Designing a nanobody against a Bacteroidota esterase

Target, an esterase from Bacteroidota (possibly one domain of it): MNALCQNTLVSHLGIKVTHLAEGEVLATMPVDDRTRQPMGFLHGGASLAFAETVASIGSLLITDLEAYDIFGTQVSGNHLRSVRSGEVYARASLLHKGRSSHLWDCTISDPRGKLIASIRVVITIVKKR

Starting nanobody (VHH): QVQLVESGGGSVQAGGSLRLSCAASGYTLTIIMIAWFRQAPGKGDERVAVIQLGTGSINYADSVKGRFTISQDNAKNTVYLQMNSLKPEDTALYYCASNTVYQPPGSYGNWGQGTQVTVSS

Predicted starting complex, target first:
Amino acid sequence: MNALCQNTLVSHLGIKVTHLAEGEVLATMPVDDRTRQPMGFLHGGASLAFAETVASIGSLLITDLEAYDIFGTQVSGNHLRSVRSGEVYARASLLHKGRSSHLWDCTISDPRGKLIASIRVVITIVKKR
Amino acid sequence: QVQLVESGGGSVQAGGSLRLSCAASGYTLTIIMIAWFRQAPGKGDERVAVIQLGTGSINYADSVKGRFTISQDNAKNTVYLQMNSLKPEDTALYYCASNTVYQPPGSYGNWGQGTQVTVSS
């Protein structure tokens, strides 16, 4: 049963994966009451959570999950444009696949391709006990 | 939504071989692992083989290592379990299960109905 996704931040934010391949993940997130800040714009924190989620999914695909756990350990972003409604689109691109960490570049764009946020994510790879 | 259908089960004498198929359909792009489980009469479920689709990483239960081979055909969204040198203790209902990116690793959210394998002495 997928109970974890039903009651997690990912499900509350409405994140949907649309492409999943080695080194590249595409996803969507709605801009609505779940993700807006009090002034009615997409919350910058929702954008960071979106990027971390998409990068983490990318690292799951390329990590031996029998031997390792993964964790997002750093998320740094620049919020460049506001948006009030519709959907935003994330593209995570793998920049570096290290033994103990993955570095992802994540861009968030509107439907016309305008850059909403530019975010860098570090995923740490930890051997299971 | 992912749906899994097994096929290829049947009866065989000890020392024989069978190939099981697990066909995935629906929203298959999110699948990260497919595993084969078996349930013998009076016993709990045993994961016999798993393949991680992105890395190609494969793991087997000790009870089948060297005799069973898991493989995939991405063009057909199908995972196979080749079972060689079959023994009577391999008799079980065999199922496949999938783990997607929406579940913790090792948590299987979609299960097939199963296909029976019977190995006689």

Residues are numbered sequentially along each chain, not by an antibody scheme. The site on the target spans helical residues L4, C5 and V10, a strand from K16 to L20, and a helix-and-loop stretch from I57 to E66. Initially, the binder's CDR1 and CDR3 meet the strand, CDR2 lies along target L60 to E66, and framework R47 forms a salt bridge with target E66. All structures and changes in binding here come from computation, not measurement.

Each step changes the binder and is compared with the current lead, the best design so far.

1. When S107→W is introduced into the starting design, predicted binding holds about steady. This CDR3 serine has no stable target contact, whereas tryptophan rests against target L4. The added hydrophobic contact brings no clear benefit, and the change is not kept.

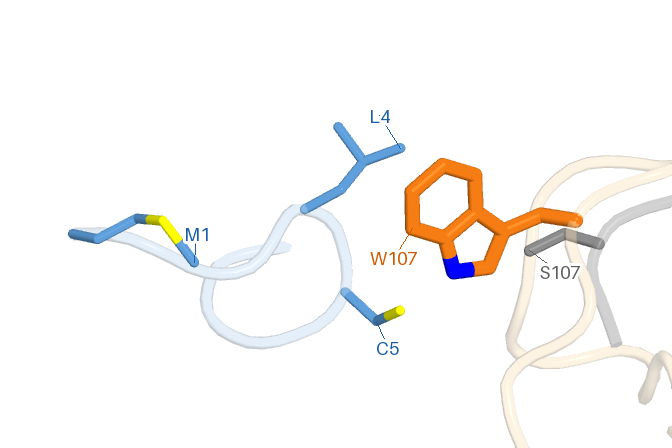
S107→W near target M1, L4 and C5, with the old side chain gray, the new one orange and target residues blue. Here and below, any dashes link polar atoms that lie close in one sampled model; the text goes by what most predictions agree on, which may be fewer bonds.

2. Owing to Y27→W, I32→A and Y102→F, the modelled complex weakens sharply and has no reliable arrangement. Beforehand, binder Y27 (CDR1) and Y102 (CDR3) hydrogen-bond to the backbone of target V17, and binder I32 (CDR1) grazes target L65. Losing the tyrosine hydroxyls may matter, but the effects cannot be separated.

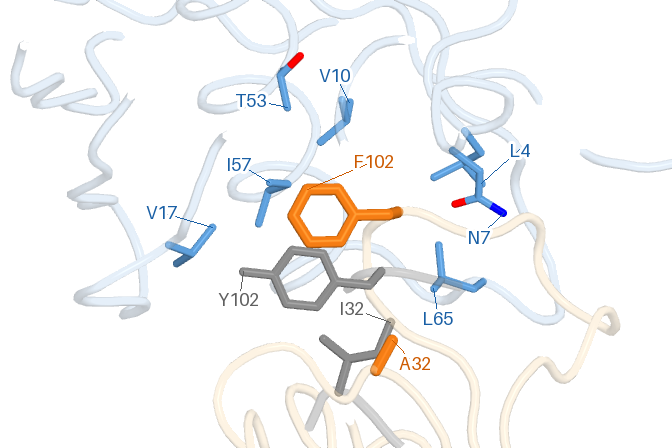
Y102→F and I32→A, with target V10, V17, I57 and L65.

3. For the binder carrying S57→I, predicted association is favored over the current lead. In CDR2, serine only skims target D64, while the larger isoleucine packs against it, probably covering more surface. Binder L29 also gains contact with target V17, though binder Q52 loses its hydrogen bond to the target L60 backbone. This becomes the current lead.

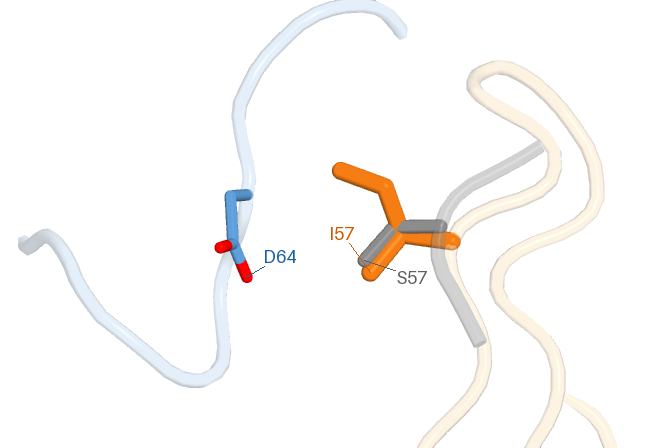
S57→I beside target D64.

4. The variant with T55→N underperforms the current lead in predicted binding. This CDR2 threonine packs against target I62 and T63; asparagine instead hydrogen-bonds to the T63 backbone. Binder M33 also loses contact with target L65. In this setting, the new bond apparently does not repay the lost packing.

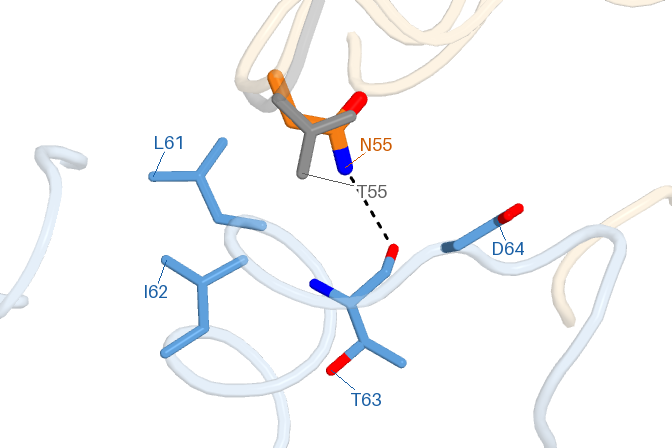
T55→N beside target L61 to D64.

5. Setting Y102→R against the current lead, the prediction gives a large advantage to the lead. The tyrosine lies against target V10 and hydrogen-bonds to the V17 backbone; with arginine, no dependable binding geometry emerges. A flexible, charged chain seems a poor substitute for a ring on this hydrophobic surface.

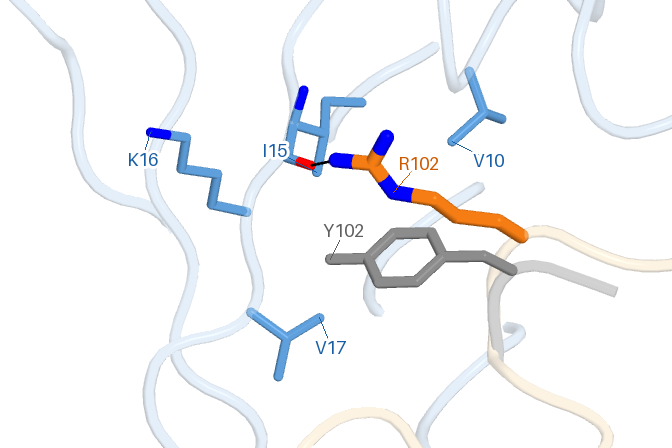
Y102→R with target V10, I15, K16 and V17.

6. As a result of Y27→F, V101→M and Q103→M, predicted affinity falls steeply, and the binder's placement becomes uncertain. In the lead, binder Y27 contacts target K16 and V17, while CDR3 residues V101 and Q103 pack against target I57 and C5, respectively. No single change can be blamed.

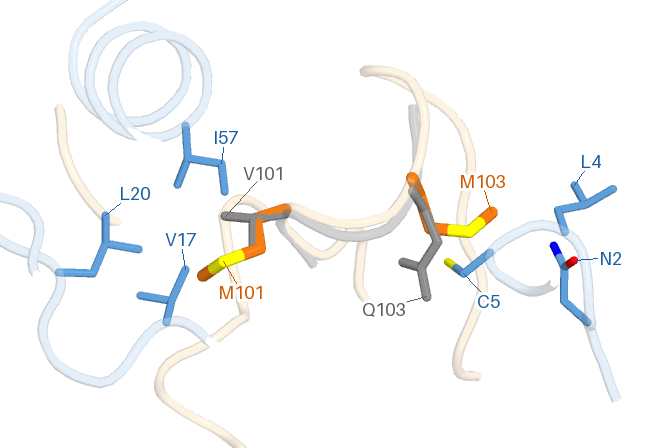
V101→M and Q103→M, with target L4, C5, V17 and I57.

7. When M33→H enters the current lead, predicted binding declines. Both side chains touch target L65 from CDR1, but the rigid, more polar histidine may fit a leucine less well. Binder N59 also loses contact with target E66, while binder T30 gains contact with target V17.

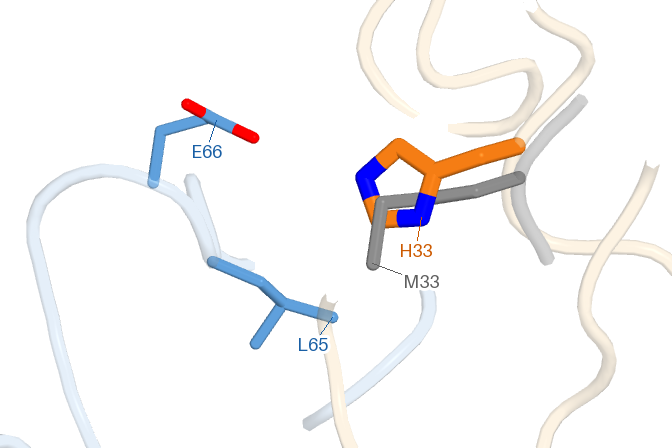
M33→H beside target L65 and E66.

8. With L29→D, T55→P and Q103→G, the modelled complex weakens greatly and cannot be placed with confidence. The original residues pack against target V17 and T18, I62 and T63, and C5, respectively. Putting a charge on a packing surface or constraining CDR2 with proline could each be costly, but neither is tested alone.

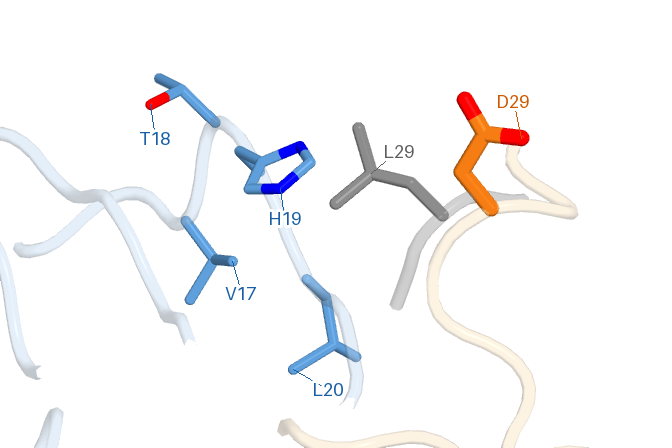
L29→D beside target V17 to L20.

9. For the binder carrying Q52→L, predicted association is strongly disfavored, with no trustworthy docked structure. This CDR2 glutamine both packs against target L65 and hydrogen-bonds to its backbone. Leucine has similar bulk but no polar group, suggesting that the amide matters.

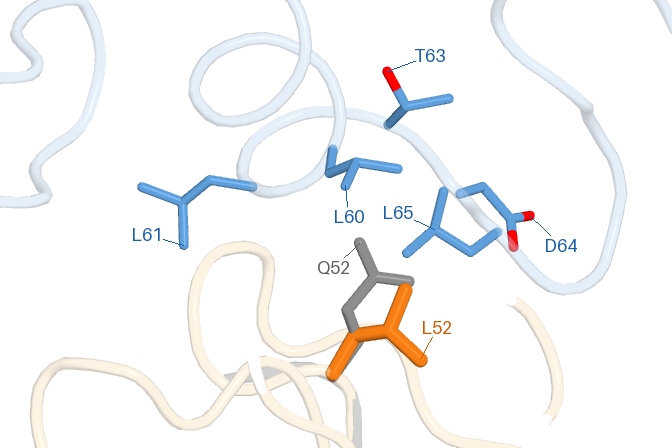
Q52→L laid onto the earlier design's pose, with target L60, L61, T63, D64 and L65.

10. The I32→V variant falls far short of the current lead in predicted binding. Either residue only brushes target L65, and binder Q52 even regains its hydrogen bond to the target L60 backbone. The contacts do not explain so large a cost for removing one methylene group.

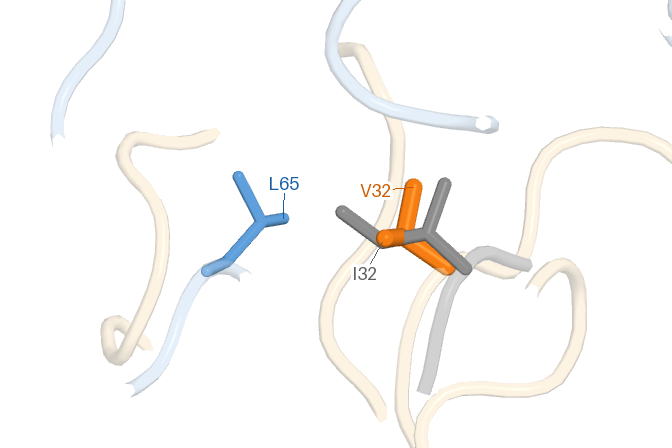
I32→V beside target L65.

11. Comparing M33→A, G54→Y and Q103→G with the current lead, the prediction is roughly a tie. In CDR2, tyrosine packs against target L20 and L61, where glycine hardly reaches L61. Meanwhile, binder A33 gives up target L65, binder G103 nearly leaves target C5, and binder L29 shifts from target V17 and T18 to L20. Gains and losses may cancel, and the set is not kept.

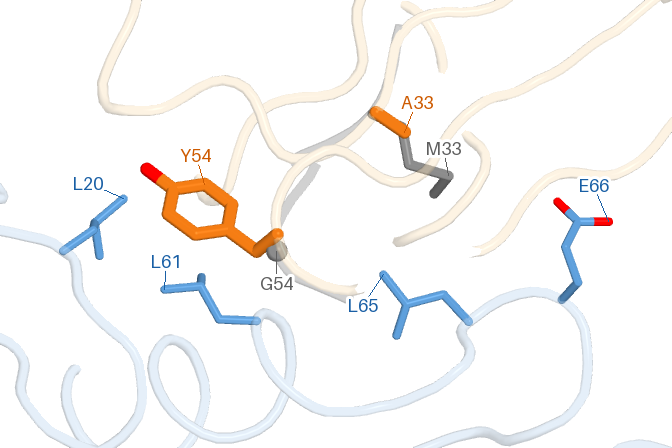
G54→Y and M33→A, with target L20, L61, L65 and E66.

12. As a result of Y102→Q, predicted affinity drops sharply, leaving no convincing model of the complex. Glutamine can form hydrogen bonds, but lacks the ring that tyrosine lays against target V10 while bonding to the V17 backbone. As with arginine, polar groups alone appear insufficient.

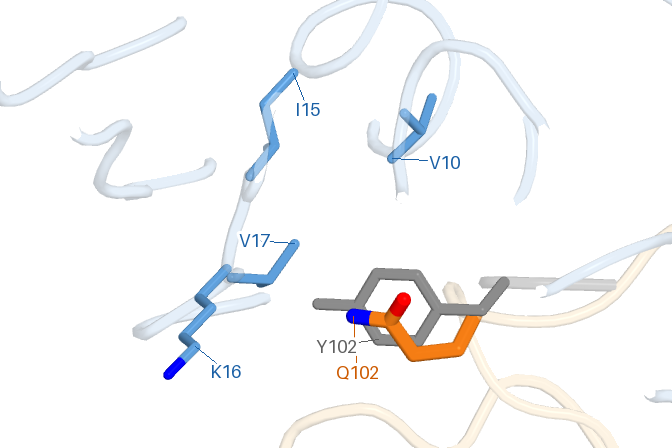
Y102→Q with target V10, I15, K16 and V17.

13. When G54→Y is introduced alone, predicted binding improves greatly. Where glycine offers no side chain, the ring covers the hydrophobic target residues L20 and L61. Binder L29 and Y102 also gain packing against target L20 and V17, respectively. This becomes the current lead, and implies that the other changes in step 11 together masked the benefit.

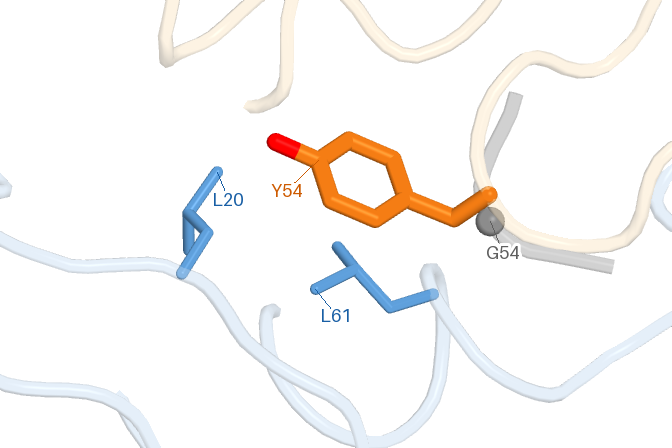
G54→Y beside target L20 and L61.

14. Owing to T30→I, T55→N and N99→S, the modelled complex strengthens. Binder position 30 (CDR1) still only grazes target V17 and L20, and position 99 (CDR3) still makes no lasting contact. Binder N55 trades packing against target I62 for a hydrogen bond to the T63 backbone. Binder M33 now reaches target E66, and binder Y102 bonds to the target I15 backbone. All three changes enter the current lead, though none can take the credit, especially as T55→N alone was unfavorable in step 4.

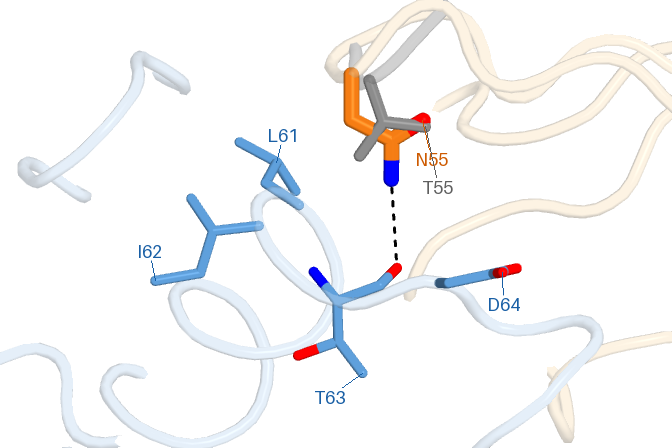
T55→N beside target L61 to D64.

15. For the binder carrying S107→I, predicted association is about on par with the current lead. Isoleucine packs against target L4, which serine scarcely reaches. As with tryptophan, covering this leucine seems to add little, so serine stays.

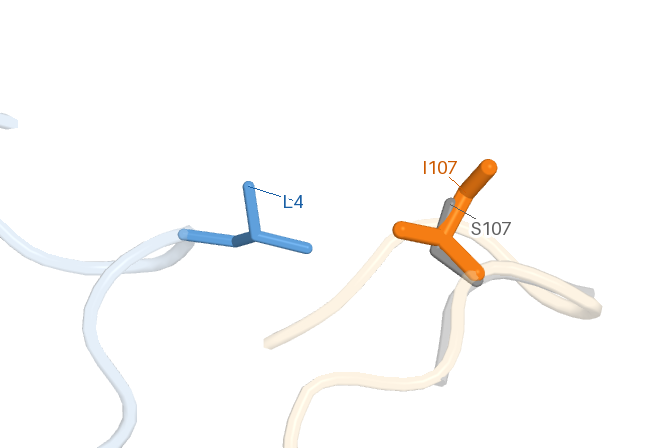
S107→I beside target L4.

16. The variant with Y54→R underperforms the current lead in predicted binding. Arginine still packs against target L20 and L61 and adds a hydrogen bond to the L20 backbone. Even so, these leucines probably suit a broad ring better than a charged chain that is costly to desolvate.

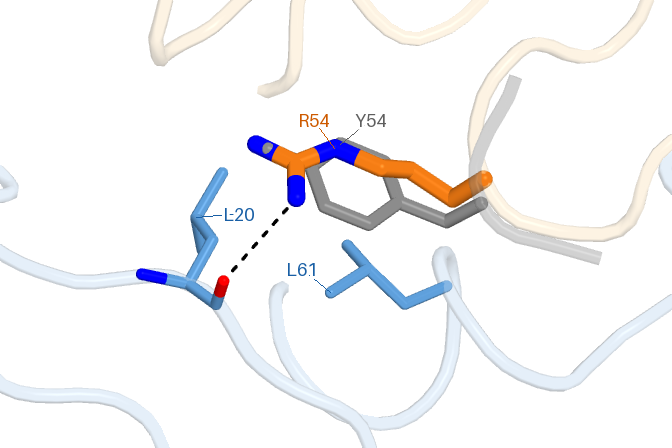
Y54→R beside target L20 and L61.

17. Between N55→G and the current lead, the predicted advantage goes to the lead. The asparagine's hydrogen bond to the target T63 backbone gives way to a backbone-to-backbone bond with target L61. Binder Q52 exchanges its bond to target D64 for bonds to the L60 and T63 backbones, and binder I32 gains target L61. However, binder L29 and M33 lose target L20 and E66, respectively. Glycine may loosen CDR2 into a less favorable arrangement.

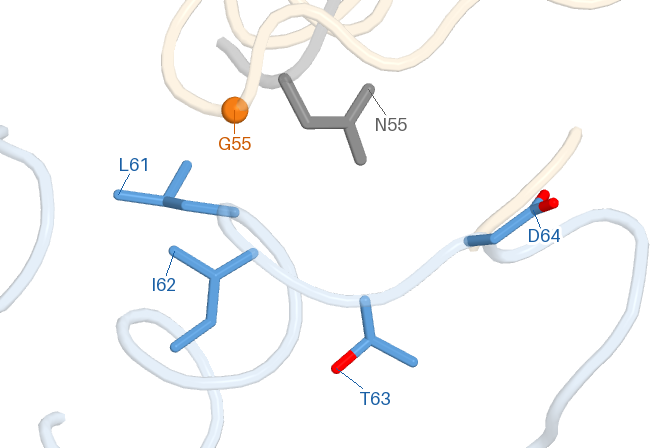
N55→G beside target L61 to D64.

18. After Y27→N, predicted affinity roughly holds. The tyrosine's hydrogen bond to the target V17 backbone disappears, and asparagine makes no stable contact. Binder M33 and Y102 also lose their links to target E66 and I15, respectively. These interactions thus appear dispensable here, but with no gain the lead is unchanged.

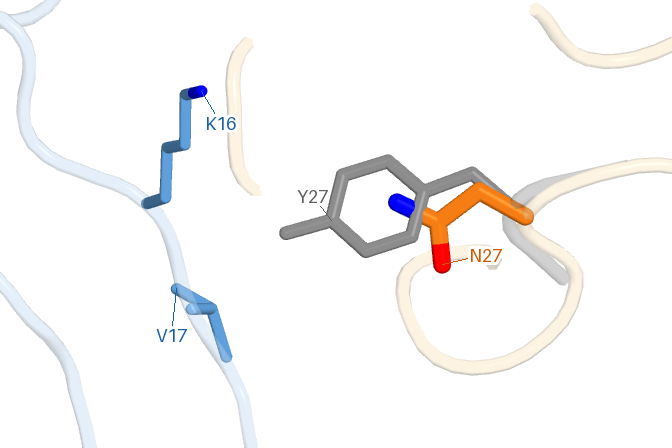
Y27→N beside target K16 and V17.

The best design overall comes from step 14 and carries T30→I, G54→Y, T55→N, S57→I and N99→S. Its interface is modelled with confidence, and its predicted binding is far better than that of the start.

Final nanobody: QVQLVESGGGSVQAGGSLRLSCAASGYTLIIIMIAWFRQAPGKGDERVAVIQLYNGIINYADSVKGRFTISQDNAKNTVYLQMNSLKPEDTALYYCASSTVYQPPGSYGNWGQGTQVTVSS

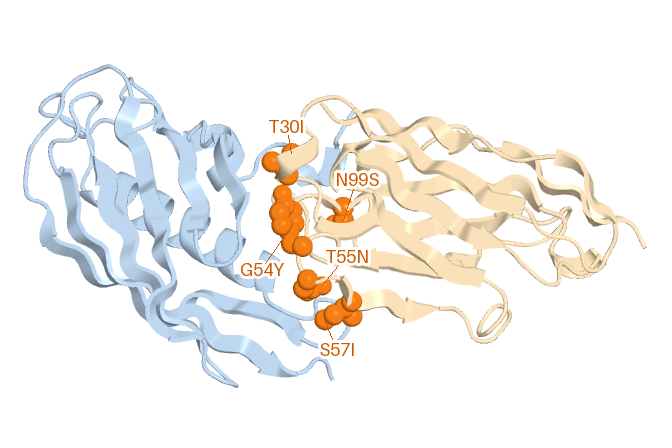
The whole final complex, with the target pale blue, the binder pale orange and side chains that differ from the start as orange spheres.

For this target, the predictions favor hydrophobic packing combined with hydrogen bonds to exposed backbone. They favor tyrosine at binder position 54, over target L20 and L61, and tyrosine at 102, against target V10 and the I15 and V17 backbones. Along the target's T63 to E66 loop, they favor the amide of binder Q52, the bulk of binder I57 and the flexible nonpolar chain of binder M33. Binder N55 is preferred to glycine, but its merit over threonine is unresolved. The salt bridge from binder R47 to target E66 is present in both the starting and final models, although it is never tested.

In the binder, the predictions argue against arginine at 54, arginine or glutamine at 102, leucine at 52, histidine at 33 and shortening I32. Position 107 tolerates larger hydrophobic residues and position 27 tolerates asparagine, but neither offers a clear predicted gain.